Reading the interface between a minibinder and a head decoration protein

The target is a head decoration protein, a kind of protein that sits on the outside of a bacteriophage capsid. The binder is an 81-residue miniprotein.

Target sequence: MNTLIKGTEAACGTDAAGASTFGSATVVRLVNNSATARLVTVIDEVGGSTTIGTFTLPGNKVEFVEKKPTEAIFAANAAVLGAKAGYTIS

Starting binder sequence: STRQVLAAVQTTVDGTLTIEHHLVTVDASLSREQIKAEVLRWLRERGAAQPKSPKIKQRVLIMYGDDDDKNKEWVEIPPPS

This is the structural model for those sequences.
Amino acid sequence: MNTLIKGTEAACGTDAAGASTFGSATVVRLVNNSATARLVTVIDEVGGSTTIGTFTLPGNKVEFVEKKPTEAIFAANAAVLGAKAGYTIS
Amino acid sequence: STRQVLAAVQTTVDGTLTIEHHLVTVDASLSREQIKAEVLRWLRERGAAQPKSPKIKQRVLIMYGDDDDKNKEWVEIPPPS
């Protein structure tokens, strides 16, 4: 299984209004480009009030998050960077 | 012959989201509906995708092939009765 990066890396917004779908991604690659653990939040839509879930992303770690295309992600700090991603099975 | 299908199991407990990835080997001749049924059976046999409490919410992304929207399906896992 291989990963693909399908979009430009960008800083996460820090609240629901600033959240991003990362181009309607179903897979997002997140990196915490800081030494401080940061909370990442997945919500039902940009500016939405329904939290799908949260998780802590350790400093300097990468995580891949699967989501529905219309769901959005924000993080506790803009040091968390996201990019639209995908998988291949070969 | 066989092929692999990726299943991403998303579990939420008290707001905390975790994701487990599984590569499931299936008969390459199966239809999509047969593959979906086999993946869900395979997950349940391993204690995945079988929430034991109404506080546990789960959904599964099944990827039947290469990264294309047509090859992806979200399956909501019903809570325990």

The site spans the target's strand segments around I52 to F55, F64 to E66 and G86 to Y87, with nearby loop residues such as M1, K6, T26, K67, K68, E71 and I89. The binder faces it with four strands and their loops. All structures and effects described here are computed, with each model judged at its interface, and none has been measured. Each round makes one swap in the parent, the best design so far, and is compared with that parent.

Problem 1. The starting design is the parent. How does it respond to D66->M, which replaces an acid with a flexible nonpolar side chain in a binder loop?

Solution. Computed binding goes down. Neither aspartate nor methionine keeps a steady contact with the target here. The binder's neighboring D67 even gains contact with target Y87, including a hydrogen bond to its backbone, so the contacts do not explain the decline. The parent keeps D66.

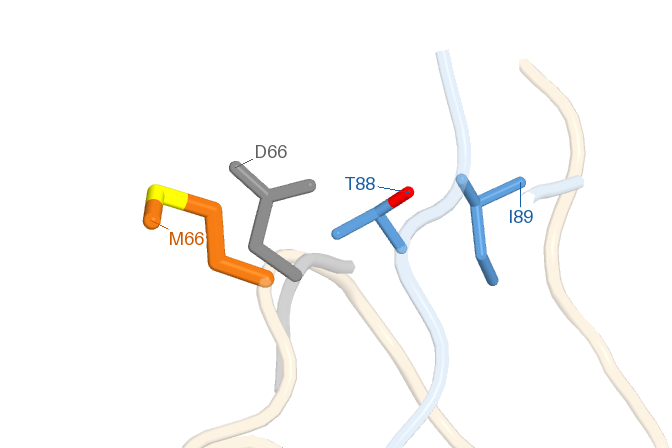
Binder swap D66->M near target T88 and I89, with the old side chain in gray, the new one in orange and target residues in blue. Here and below, any dashes link polar atoms that lie close in one sampled model; the text follows the consensus of the predictions, so the two can differ.

Problem 2. What happens with T12->V, which exchanges a hydroxyl for a methyl group on the binder's first strand?

Solution. The swap is predicted to strengthen binding. Threonine makes a hydrogen bond to the backbone of target I52, whereas valine cannot and only grazes that residue. The contacts alone do not account for the gain, though a nonpolar group of similar shape may sit more comfortably beside isoleucine. V12 is carried forward.

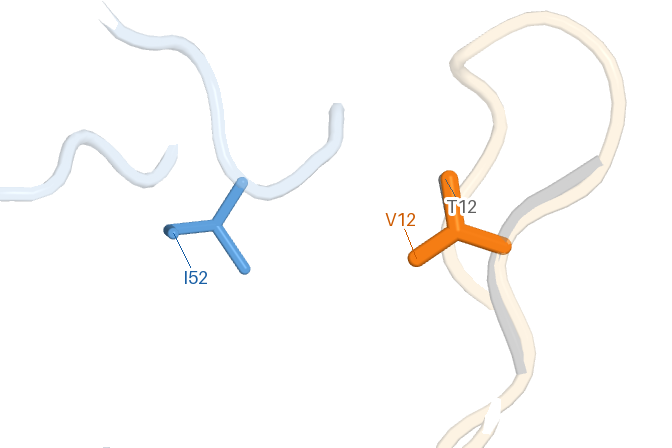
Binder swap T12->V beside target I52.

Problem 3. On the same strand, L6->N puts a polar amide in place of leucine. How does it fare?

Solution. It underperforms in silico. Leucine rests against target M1, Y87 and I89, while asparagine reaches only M1. The binder's H21 also loses its close contact with target E66 and its hydrogen bond to Y87. A polar amide is probably a poor match for this largely nonpolar patch, and L6 stays.

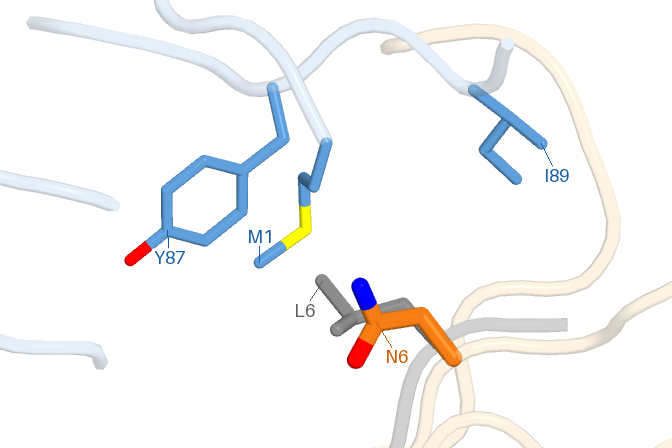
Binder swap L6->N with target M1, Y87 and I89.

Problem 4. What does an aromatic ring do at that position, in L6->F?

Solution. The calculation favors it. Phenylalanine touches the same target residues as leucine, M1, Y87 and I89, and its broader face may cover them more fully. Elsewhere, binder Q10 gains a hydrogen bond to target E66, while binder H21 gives up its bond to Y87. That H21 bond also vanished with asparagine, so its loss cannot explain the opposite outcomes. F6 joins V12 in the parent.

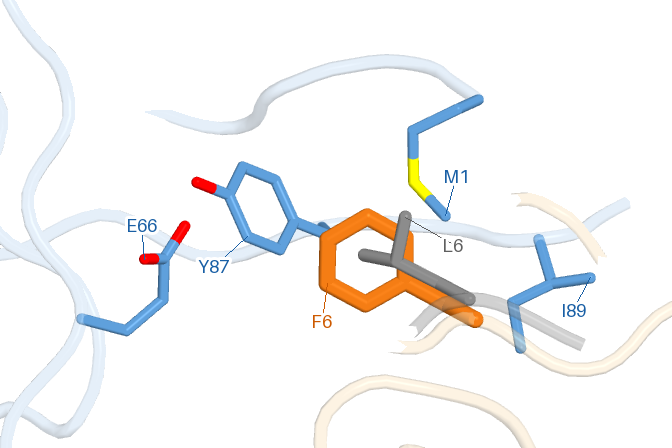
Binder swap L6->F with target M1, E66, Y87 and I89.

Problem 5. L23->I moves the branch point of a side chain on the binder's second strand. What is the effect?

Solution. Computed binding is essentially unchanged. Both leucine and isoleucine only brush target M1, and so light a contact seems not to distinguish between the isomers. The parent retains L23.

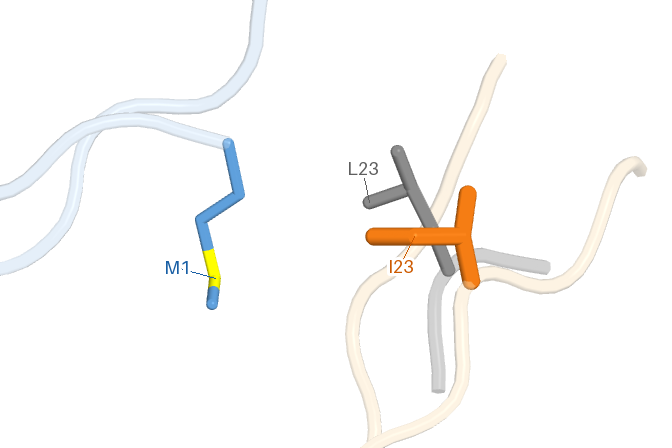
Binder swap L23->I next to target M1.

Problem 6. How does D66->G, which removes the side chain from that binder loop position, compare with the parent?

Solution. The calculation rates the two about equally. Glycine, like aspartate, has no lasting contact with the target. Binder D67 again picks up a hydrogen bond to the backbone of target Y87, with no evident benefit. Since glycine is tolerated, the result with methionine is unlikely to reflect lost charge alone. D66 remains.

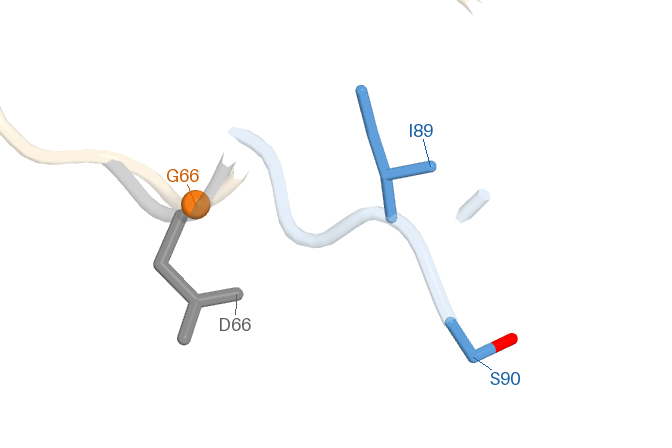
Binder swap D66->G near target I89 and S90.

Problem 7. F6->I trades the ring on the binder's first strand for a branched aliphatic group. Which way does the prediction move?

Solution. Computed binding goes down. Isoleucine still meets target M1, Y87 and I89, but the surroundings shift. Binder Q10 loses its recently gained hydrogen bond to target E66, binder H21 touches and hydrogen-bonds to Y87, and binder D67 trades contact with target G86 for closer contact with K6. Nonpolar character alone appears insufficient, and the ring's size and shape probably matter. F6 is kept.

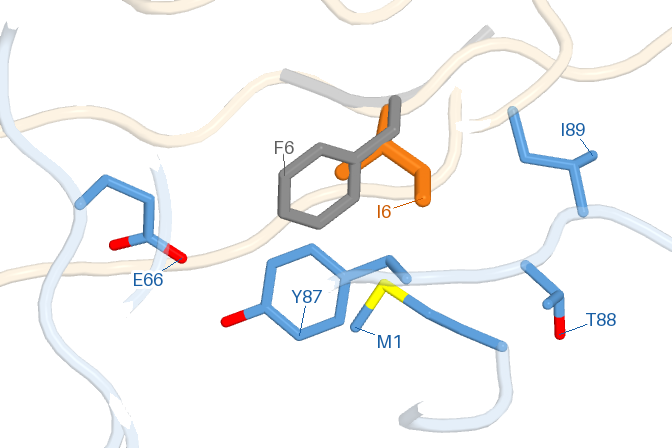
Binder swap F6->I with target M1, E66, Y87, T88 and I89.

Problem 8. On the binder's second strand, H21->M replaces a polar ring with a nonpolar chain. What follows?

Solution. The swap is predicted to weaken binding sharply. Histidine lies against target E66 and hydrogen-bonds to it, whereas methionine leans on Y87 instead. Binder Q10 also loses a hydrogen bond to E66. The likely cost is an acidic group left at the interface without adequate polar partners. The parent keeps H21.

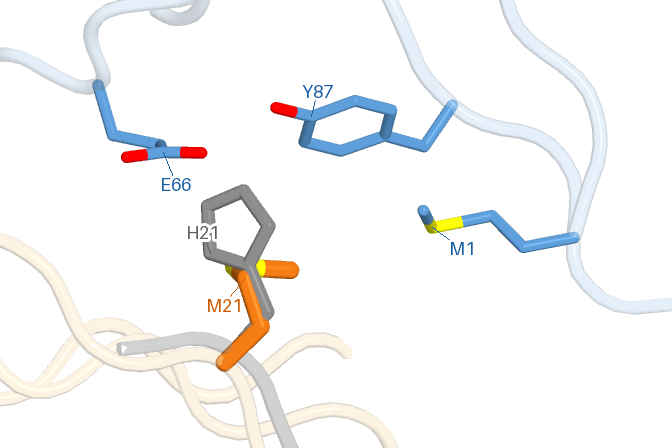
Binder swap H21->M with target M1, E66 and Y87.

Problem 9. What comes of L17->Y, which introduces a hydroxyl-bearing ring on the same strand?

Solution. It is strongly disfavored by the calculation. Leucine lies over target G53, and its backbone hydrogen-bonds to that of T54, as in paired strands. With tyrosine the complex cannot be modelled reliably, so no new contacts can be read. The ring may be too bulky where the chains approach so closely. L17 stays.

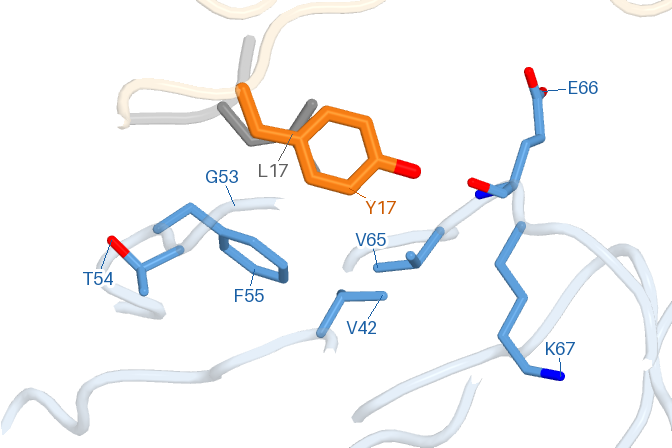
Binder swap L17->Y with target V42, G53, T54, F55, V65, E66 and K67.

Problem 10. E76->D shortens an acidic side chain on the binder's fourth strand. How does the design respond?

Solution. The predicted binding holds about level. Glutamate forms a salt bridge with target K68, while the shorter aspartate makes only glancing contact. The bridge seems to contribute little, as is common for charge pairs that water can reach. E76 is retained.

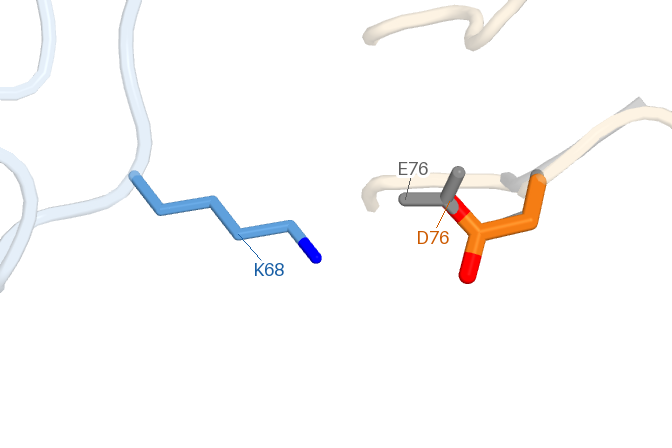
Binder swap E76->D beside target K68.

Problem 11. On the binder's third strand, R59->F exchanges a positive side chain for an aromatic one. What is the result?

Solution. Computed binding falls steeply. Arginine forms a salt bridge with target E71, although it also lies near the like charge of K68. The phenylalanine variant yields no trustworthy placement on the target. Arginine's pairing probably outweighs any repulsion, but this swap cannot separate lost charge from a poorly fitting ring. R59 remains.

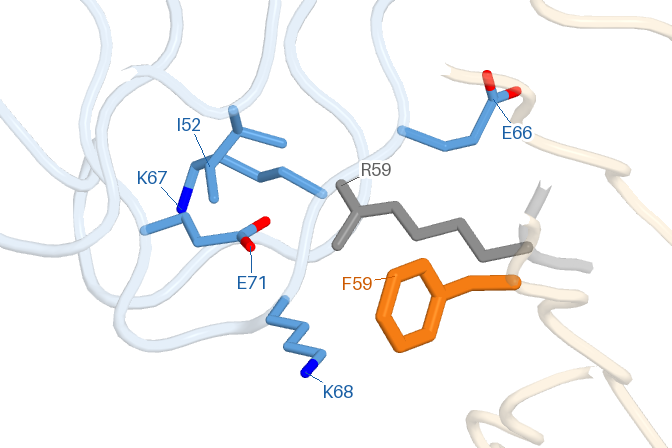
Binder swap R59->F with target I52, E66, K67, K68 and E71.

Problem 12. D67->N turns an acid into an amide of nearly the same shape in a binder loop. How does it compare?

Solution. This variant underperforms in silico. Both side chains touch target G86, but only aspartate forms a salt bridge with target K6. Because the shape hardly changes, the missing charge is the most plausible cause. The parent keeps D67.

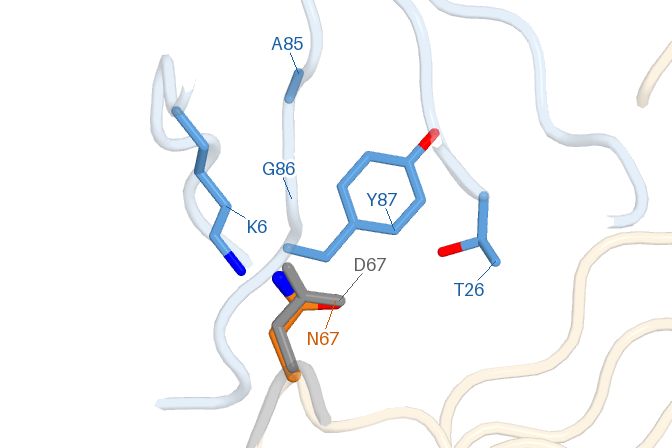
Binder swap D67->N with target K6, T26, A85, G86 and Y87.

Problem 13. What does I19->L, an exchange of isomers on the binder's second strand, do?

Solution. It is predicted to weaken binding. Either residue sits against target V65, but with leucine, binder Q10 loses a hydrogen bond to E66. Isoleucine branches close to the backbone, which generally suits strands, and it may hold this region in a better shape. I19 stays.

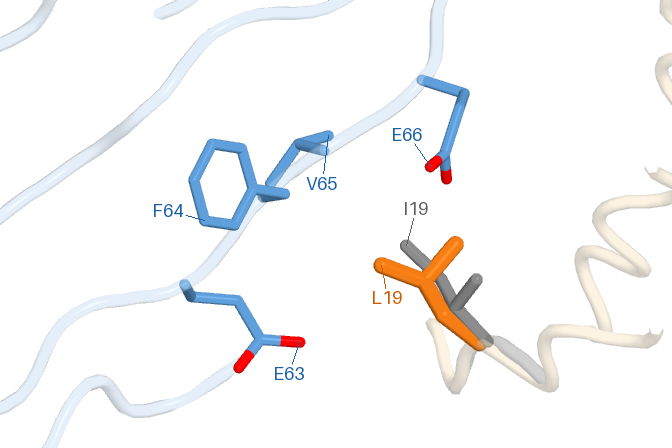
Binder swap I19->L with target E63, F64, V65 and E66.

Problem 14. H21->R places a long, positively charged side chain on that strand. How does it fare?

Solution. It outperforms the parent in silico. Histidine touches and hydrogen-bonds to target E66, while arginine forms a salt bridge with it and also hydrogen-bonds to the backbone of F64. Binder Q10 loses a bond to E66 here too, so that bond is not required for a favorable result. Taken with the methionine variant, this suggests that E66 wants a polar partner, preferably a positive one. R21 is carried forward with F6 and V12.

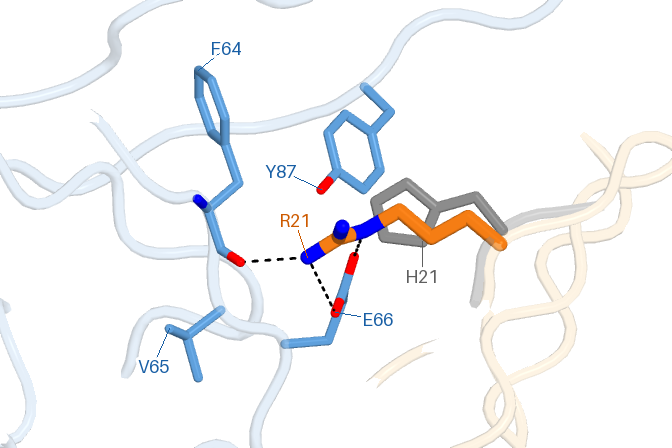
Binder swap H21->R with target F64, V65, E66 and Y87.

Problem 15. What happens with L17->F, an aromatic ring without tyrosine's hydroxyl, on the binder's second strand?

Solution. Computed binding drops heavily. Phenylalanine preserves the backbone pairing with target T54 and extends leucine's contact with G53 to T54 and F55. However, binder I19 loses touch with target V65. Both aromatic swaps are consistent with crowding, and here the ring may push the neighboring part of the strand away. L17 is kept.

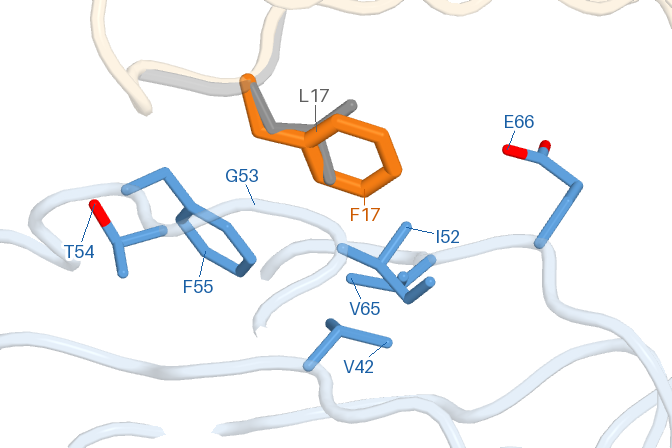
Binder swap L17->F with target V42, I52, G53, T54, F55, V65 and E66.

Problem 16. What does E76->D do in the present parent, which carries R21?

Solution. The calculation again finds little difference. The salt bridge to target K68 gives way to a faint contact, as before, supporting the view that this pair matters little. E76 stays.

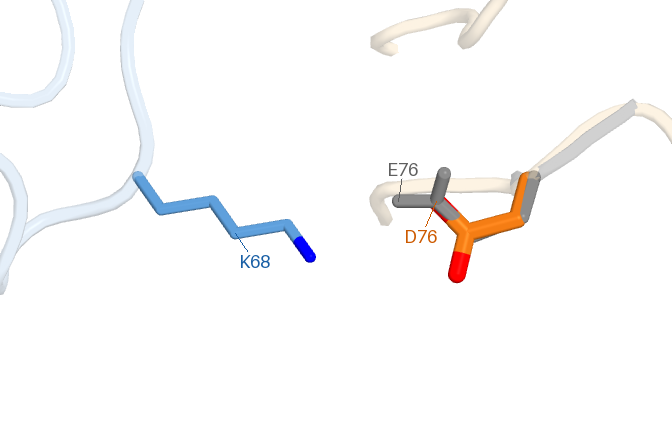
Binder swap E76->D with target K68.

The best design overall combines L6->F, T12->V and H21->R. It far outperforms the starting design in silico, and its interface is predicted with confidence.

Final binder sequence: STRQVFAAVQTVVDGTLTIERHLVTVDASLSREQIKAEVLRWLRERGAAQPKSPKIKQRVLIMYGDDDDKNKEWVEIPPPS

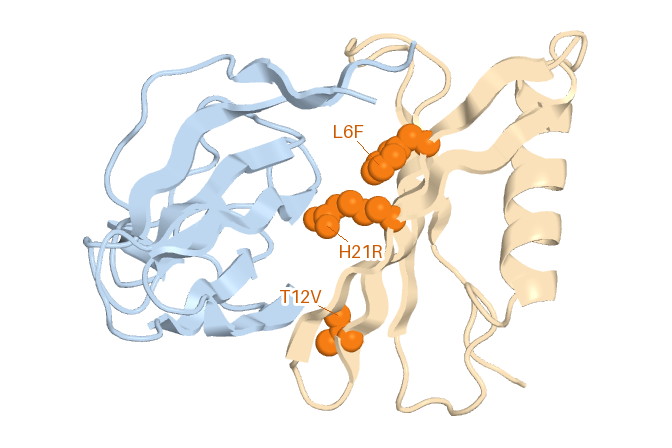
The final complex, with the target in pale blue, the binder in pale orange and side chains that differ from the start as orange spheres.

On the nonpolar parts of this target, the predictions favor phenylalanine at binder position 6 against target M1, Y87 and I89, leucine at 17 over G53, and isoleucine at 19 against V65. Valine is preferred to threonine at 12. The binder's G15 and L17 pair through their backbones with target T54, and its A8, Q10, L61 and W74 surround target E66, though of these only position 17 was varied.

For the charged parts, the predictions favor binder R21 facing target E66, R59 facing E71 and D67 facing K6. Binder positions 23 and 76 tolerate the conservative swaps tried, and 66 tolerates glycine. The choices to avoid in the binder, by the same calculations, are above all aromatic rings at 17 or 59 and methionine at 21, followed by asparagine or isoleucine at 6, leucine at 19, methionine at 66 and loss of the charge at 67.